Interviewer: A tyrosine lies among the strands of this site, surrounded by lysine, arginine and other aromatic side chains. The target is an alpha-D-phosphohexomutase C-terminal domain-containing protein from Prevotellaceae: MALFLTGLAKKKCKVSELRATFPNYTIAKNRIDLTPDTDIDAILHNIKDIYANDSNATVNDIDGVKIDFPDSWVHLRKSNTEPIIRVYSEAATIEQADALAKKITDIVN

The starting binder is a nanobody: QVQLQESGGGLVQAGGSLRLSCAVSGITFSNADMYWYRQAPGKQRELVAIIFSNGYTMYADSAKGRFTISRDNTKNTVYLQMDNLKPEDTAVYYCNAEIRNRDYWGQGTQVTVSS

The predicted pose of the binder on its target:
């Protein structure tokens, strides 16, 4: 609902133009490769703390770290067997979802 | 050695329901993260739902409130219950298992929703 309202709040354009810009939401799956001795739990805690201070984000750590933004989200989970962080994201397009994942990857690096 | 067999697809009228199943052999199913993807004609394959080995689930926005992913570790089977089906849900649905950073795919099952 919030995504619809955000799209409608930009409604200085015609209805047909607004419908052409409606999001086509897609989940992207990405990963962050790390060294075997990396403290992944510390990384996830740091990311949680960064976004806990962001007024545009809502953070949930029930299963890894999930960060909700007004029109997108990203969810990070540690792998049980590999030195990686799995990154799931959803946004209006797959390209935007991948860009959100890259933003998180850049923070970790 | 690893096999994923989808079933439960078919033709259904709009508003109807289907339950997809994916039987898995050749891996330790309880350790696998299970995914449903779909691919409609002329479109890219898209992720629909995930159920992780710990039971946590994720849904694409298009599936929320209509689809339910579940798993039965005693039968090595993942399910996708699809309710209130729409013609835009017409696609081949694929089961995917991820374990130890490896992906295994089923052959797909056709779902056709008539208006």
């Amino acid at each position: 609902m919030a995504l619809f309202l955000t799209g409608l709040a930009k409604k200085k354009c015609k209805v047909s133009e607004l419908r052409a810009t409606f999001p086509n939401y897609t989940i992207a799956k990405n990963r962050i490769d790390l060294t075997p001795d990396t403290d992944i739990d510390a990384i996830l805690h740091n990311i949680k703390d960064i976004y806990a201070n962001d007024s545009n984000a809502t953070v949930n750590d029930i299963d890894g770290v999930k960060i909700d933004f007004p029109d997108s989200w990203v969810h990070l989970r540690k792998s049980n067997t590999e030195p990686i962080i799995r990154v799931y994201s959803e946004a209006a397009t797959i390209e935007q979802a991948d860009a959100l994942a890259k933003k998180i990857t850049d923070i970790v690096n | 050695q690893v096999q994923l067999q989808e079933s439960g697809g078919g033709l259904v009228q709009a508003g109807g329901s289907l339950r997809l199943s994916c039987a898995v052999s050749g891996i330790t199913f309880s350790n696998a993260d299970m995914y449903w993807y779909r691919q409609a004609p002329g479109k890219q394959r898209e992720l629909v739902a995930i159920i992780f080995s710990n039971g946590y689930t994720m849904y694409a926005d298009s599936a929320k409130g209509r689809f339910t992913i579940s798993r039965d570790n005693t039968k090595n089977t993942v399910y996708l219950q699809m309710d209130n089906l729409k013609p835009e849900d017409t696609a081949v649905y694929y089961c995917n298992a991820e374990i130890r950073n490896r992906d295994y795919w089923g052959q797909g099952t056709q779902v056709t929703v008539s208006s």

How should we read the mutants?

Designer: Every structure and outcome here is a computed prediction, with no experiment to confirm it. Mutations are always in the binder, and numbering runs sequentially along each chain, without an antibody scheme.

Interviewer: What does aspartate 103 to glutamine do? In CDR3, the aspartate forms a salt bridge with target Lys29.

Designer: Predicted binding is greatly reduced, and no reliable pose emerges. The charge is gone, and the longer side chain may also misplace its polar end.

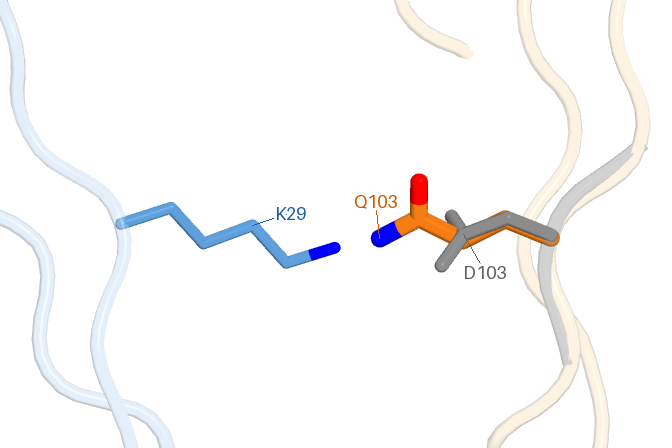
Aspartate 103 to glutamine on the earlier pose, with the old side chain gray, the new one orange and target Lys29 blue. Throughout, dashed lines are the polar contacts of just the one model drawn; only those that persist from model to model count as bonds in the text.

Interviewer: And isoleucine 50 to leucine with tyrosine 56 to histidine, in CDR2? Ile50 rests against target Tyr88, and Tyr56 against target Asp63 and His75.

Designer: The pair sharply reduces predicted binding, leaving the placement uncertain. Different branching or a smaller ring could loosen the packing, but their effects can't be separated.

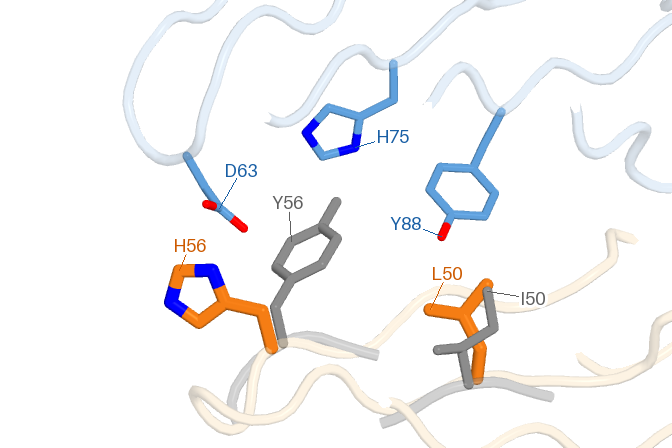
Isoleucine 50 to leucine and tyrosine 56 to histidine, with target Asp63, His75 and Tyr88.

Interviewer: Take tyrosine 56 to phenylalanine, methionine 58 to leucine and asparagine 101 to leucine. Beside Tyr56, Met58 touches target Trp73, His75 and Tyr88. Asn101, in CDR3, hydrogen-bonds to target Arg31 and Arg86 and touches Glu82.

Designer: Predicted binding is improved, and this becomes the working design. In a shifted pose, Phe56 keeps the tyrosine's contacts, Leu58 adds target Lys66, and Leu101 retains Glu82 without the hydrogen bonds. Nonpolar packing may suit these spots, though no single mutation can take the credit.

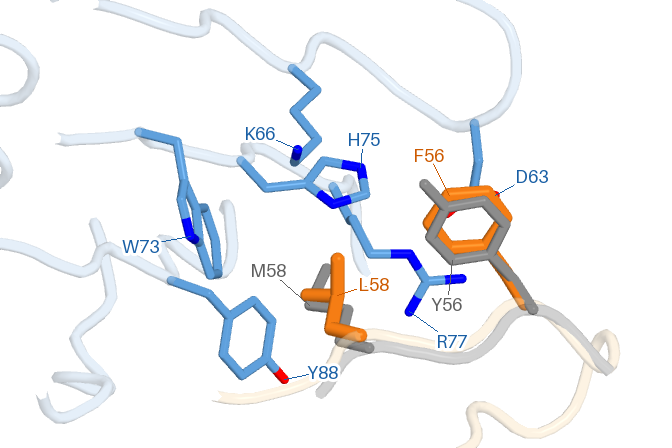
Tyrosine 56 to phenylalanine and methionine 58 to leucine, with target Lys66, Trp73, His75 and Tyr88.

Interviewer: What about arginine 100 to lysine? That CDR3 arginine only grazes target Glu82.

Designer: Predicted binding is essentially unchanged, so arginine stays. The lysine brushes target Thr81, suggesting that one marginal contact replaces another. Binder Lys64 also ceases to sit near the like-charged target Lys66.

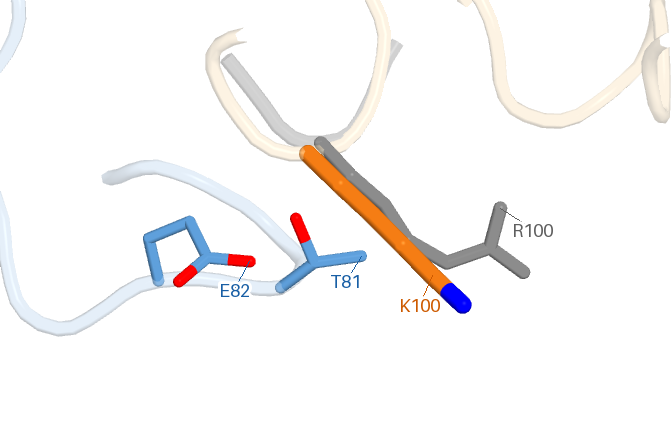
Arginine 100 to lysine, with target Thr81 and Glu82.

Interviewer: And isoleucine 50 to tryptophan, against target Tyr88?

Designer: That greatly reduces predicted binding, with no dependable pose. The large ring probably crowds a space that isoleucine fits.

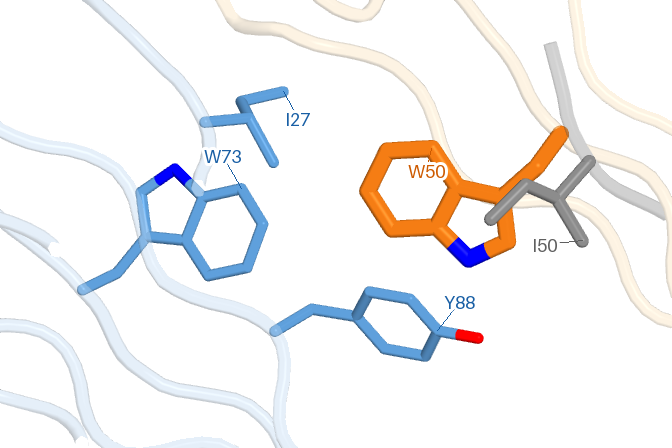
Isoleucine 50 to tryptophan, with target Ile27, Trp73 and Tyr88.

Interviewer: How does tyrosine 59 to isoleucine fare? This CDR2 tyrosine lightly touches target Ile27, Trp73 and Glu90.

Designer: It improves predicted binding and joins the working design. The pose shifts, and Ile59 just skims Ile27 and Glu90. Binder Lys64 moves clear of target Lys66, but that happens without benefit in the Lys100 mutant, so the contacts don't explain the gain.

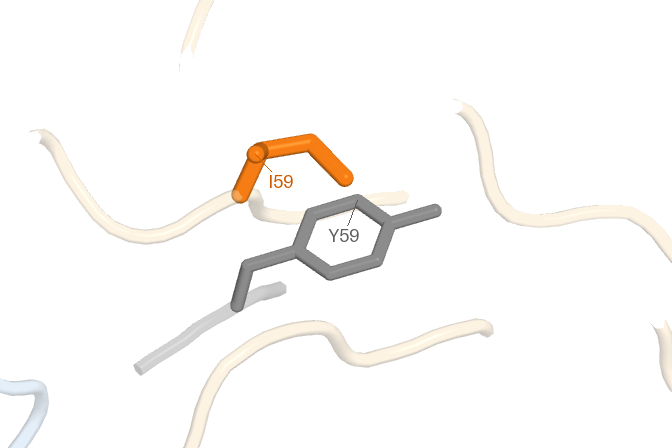
Tyrosine 59 to isoleucine, with no target residue near enough to draw.

Interviewer: Consider phenylalanine 52 to serine, isoleucine 59 to phenylalanine and leucine 101 to glutamate. Phe52, in CDR2, lies against target Arg77 and Tyr88, Ile59 is peripheral, and Leu101 meets target Glu82.

Designer: Predicted binding is strongly reduced. The binder shifts, with Ser52 scarcely reaching Arg77 and Phe59 grazing target Ile27. Glu101 forms a salt bridge with target Arg31 and a backbone hydrogen bond with Glu82, but sits near the negative charges of target Asp33 and Glu82. Repulsion and lost packing may both contribute.

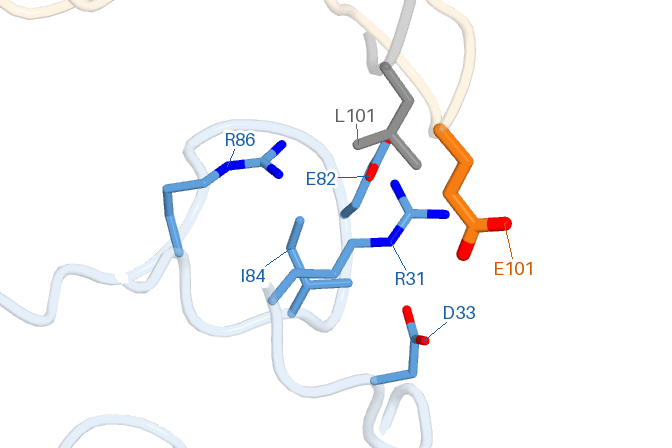
Leucine 101 to glutamate, with target Arg31, Asp33 and Glu82.

Interviewer: What about phenylalanine 52 to asparagine alone, replacing that ring against target Arg77 and Tyr88?

Designer: Here predicted binding is improved, and the mutation is kept. Asn52 hydrogen-bonds to both residues, whose polar ends may prefer an amide. As the pose shifts, binder Phe56 also settles against both, and binder Asn31 meets target Thr81, while contacts with target Asp63 are lost.

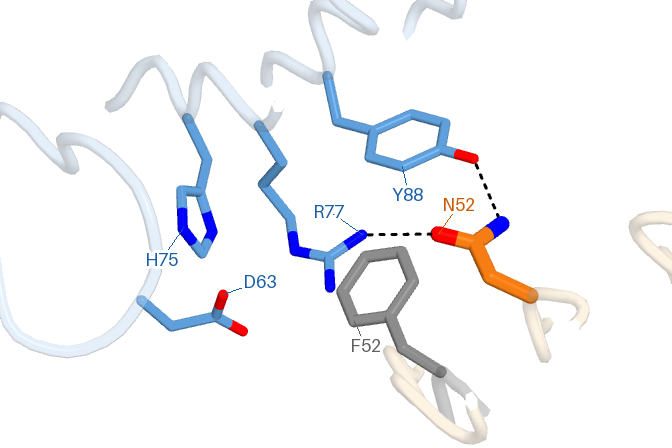
Phenylalanine 52 to asparagine, with target Arg77 and Tyr88.

Interviewer: And asparagine 96 to arginine? This CDR3 residue only just reaches target Lys29.

Designer: Predicted binding is severely reduced, and the complex is uncertain. A long, positive side chain could crowd and repel that lysine.

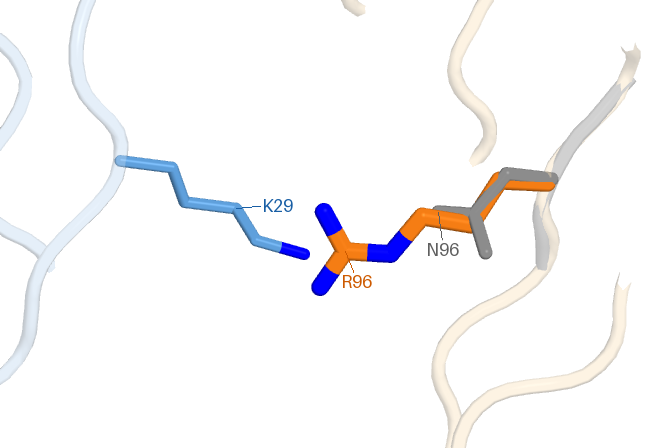
Asparagine 96 to arginine on the earlier pose, with target Lys29.

Interviewer: Suppose we combine aspartate 33 to glycine, asparagine 96 to glycine and aspartate 103 to proline. Binder Asp33, in CDR1, brushes target Arg86, while Asn96 grazes target Lys29 and Asp103 pairs with its charge.

Designer: Together they greatly reduce predicted binding, giving no trustworthy pose. Removing two acids may weaken attraction to this basic patch, and glycine and proline could alter the loops.

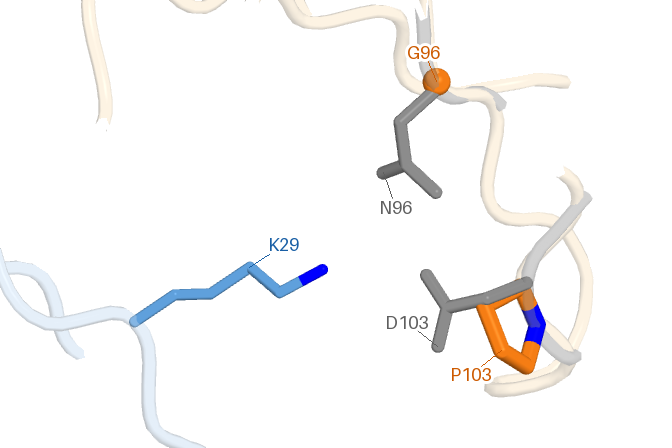
Asparagine 96 to glycine and aspartate 103 to proline on the earlier pose, with target Lys29.

Interviewer: What happens with phenylalanine 56 to serine? The ring now contacts target His75, Arg77 and Tyr88.

Designer: There is a large reduction in predicted binding. Ser56 hydrogen-bonds to target Asp63, which apparently can't replace the ring's broad packing. Binder Leu58 also loses target Ile27, and Leu101 loses target Ile84.

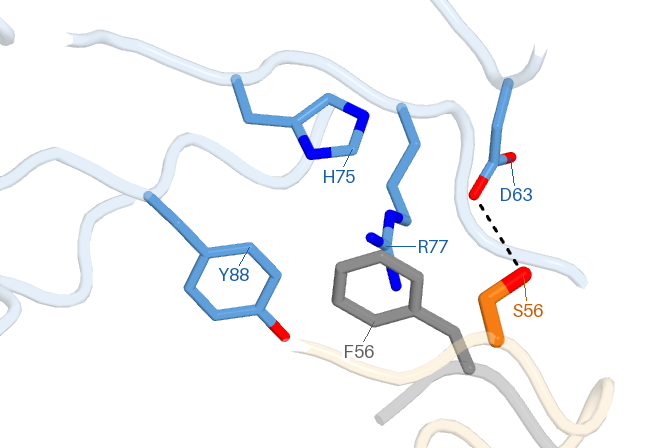
Phenylalanine 56 to serine, with target Asp63, His75, Arg77 and Tyr88.

Interviewer: How about aspartate 33 to serine, tyrosine 35 to phenylalanine and leucine 101 to valine? Binder Asp33 skims target Arg86. Tyr35, in CDR1, touches target Lys29 and Tyr88, hydrogen-bonding to the latter, and Leu101 rests on target Glu82 and Ile84.

Designer: Predicted binding is much reduced, without a reliable pose to inspect. Losing the tyrosine's hydroxyl or the leucine's reach could matter, as could losing the acid.

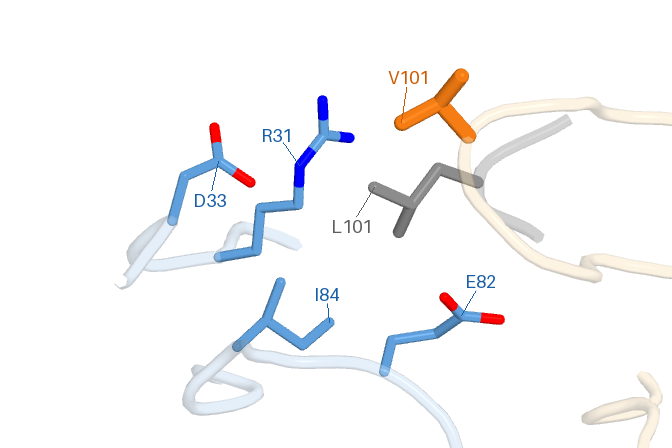
Leucine 101 to valine on the earlier pose, with target Glu82 and Ile84.

Interviewer: And tyrosine 35 to methionine with phenylalanine 56 to aspartate? Both rings lean on target Tyr88.

Designer: This mutant's predicted binding is heavily reduced, and its placement is unresolved. Removing both rings plausibly strips away much of the packing around Tyr88.

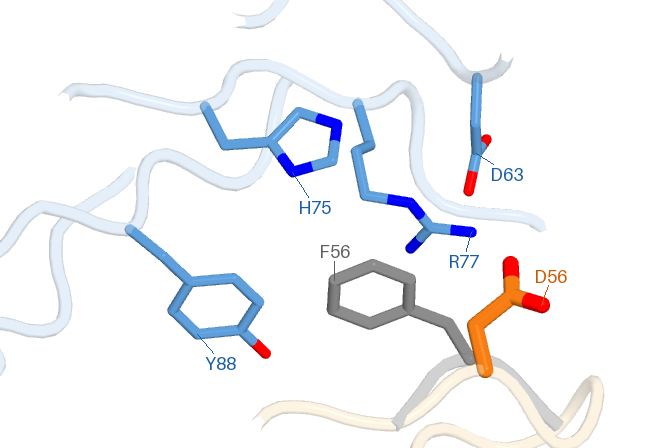
Phenylalanine 56 to aspartate on the earlier pose, with target Asp63, His75, Arg77 and Tyr88.

Interviewer: What of asparagine 54 to tryptophan with arginine 100 to tyrosine? Asn54, in CDR2, grazes target Arg77 and Asn80, and Arg100 has a backbone hydrogen bond with target Glu82.

Designer: They reduce predicted binding steeply, and no convincing pose appears. Either bulky ring might disturb its loop's fit.

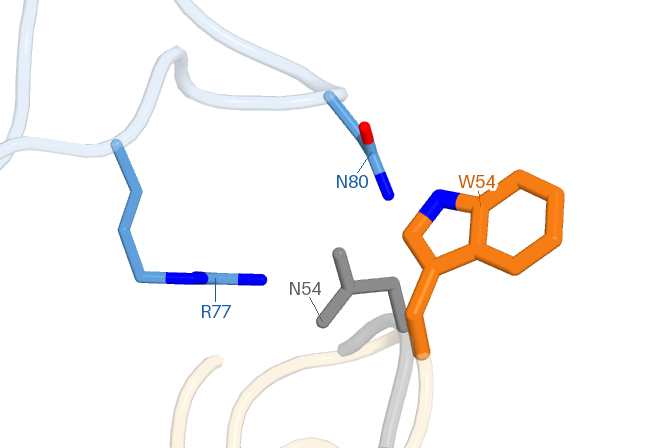
Asparagine 54 to tryptophan on the earlier pose, with target Arg77 and Asn80.

Interviewer: Take tyrosine 35 to methionine with asparagine 52 to valine. Both existing residues hydrogen-bond to target Tyr88, and Asn52 also to target Arg77.

Designer: Predicted binding is greatly reduced. Met35 hardly reaches target Lys29, Val52 leans on Arg77, and binder Phe56 loses Tyr88. Neither new side chain replaces the hydrogen bonds, which likely contributes.

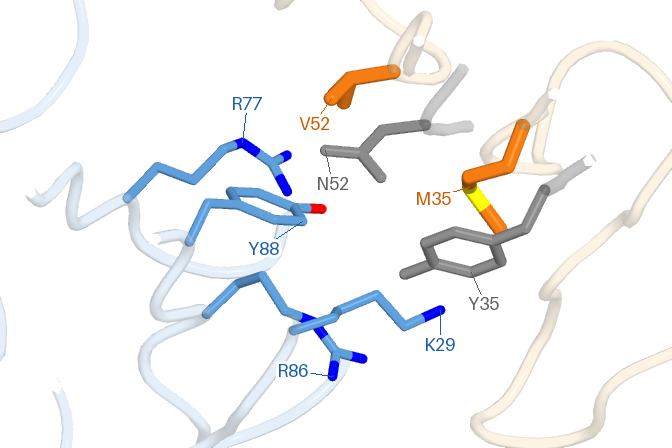
Tyrosine 35 to methionine and asparagine 52 to valine, with target Lys29, Arg77 and Tyr88.

Interviewer: And asparagine 54 to aspartate with aspartate 103 to asparagine? Asn54 lightly contacts target Arg77 and Asn80, and Asp103 has its salt bridge with target Lys29.

Designer: Predicted binding is improved, and both enter the working design. Asp54 forms a salt bridge with Arg77 and rests against Asn80, although binder Asn52 loses its bond to Arg77. Asn103 hydrogen-bonds to Lys29, so a charge there isn't indispensable. Asparagine may fit better than the longer glutamine, or the new salt bridge may cover a loss.

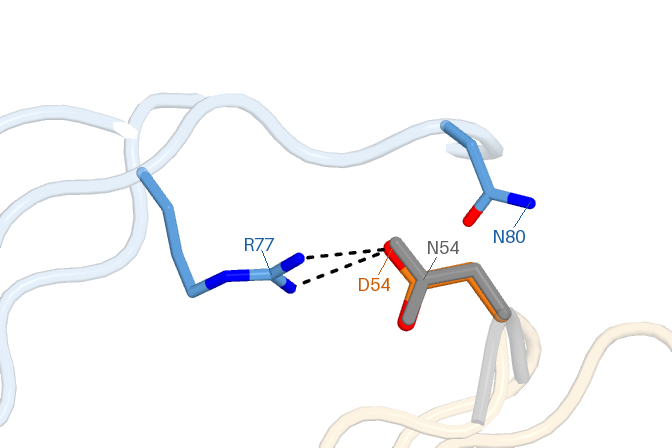
Asparagine 54 to aspartate, with target Arg77 and Asn80.

Interviewer: Which design comes out best overall?

Designer: That one, carrying Asn52, Asp54, Phe56, Leu58, Ile59, Leu101 and Asn103. Its predicted binding is greatly improved over the start, and its interface is confidently modelled: QVQLQESGGGLVQAGGSLRLSCAVSGITFSNADMYWYRQAPGKQRELVAIINSDGFTLIADSAKGRFTISRDNTKNTVYLQMDNLKPEDTAVYYCNAEIRLRNYWGQGTQVTVSS

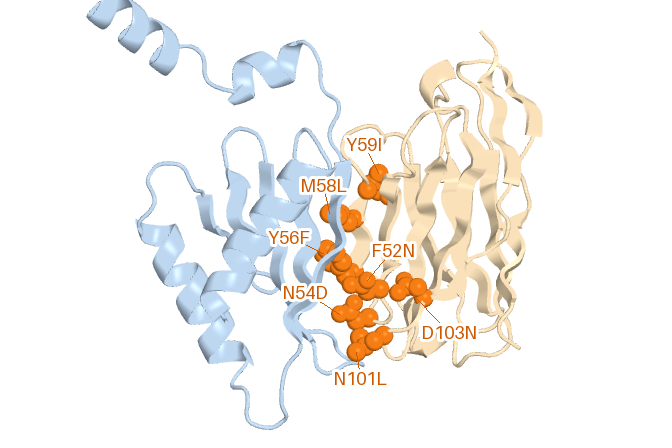
The whole final complex, with the target pale blue, the binder pale orange and side chains that differ from the start as orange spheres.

Interviewer: So what does this target want from a binder?

Designer: The predictions favor surrounding target Tyr88 with hydrogen bonds from binder Tyr35 and Asn52, a compact isoleucine at 50 and an aromatic ring at 56. Binder leucines extend the packing, with 58 on target Ile27 and Trp73, and 101 on target Glu82 and Ile84. Isoleucine is favored at 59, for unclear reasons.

They also favor acidic or short polar partners for the target's positive residues: binder Asp54 for Arg77, Asp33 for Arg86, Glu98 for Lys29 and Arg86, and Asn103 for Lys29. Those pairings come from the modelled complex, without single mutants to isolate them.

The predictions argue against bulk at binder position 50, a small polar residue at 56, arginine at 96 and glutamine at 103. Less certainly, since the evidence comes from combined mutations, they discourage an acid at 101 or giving up Tyr35.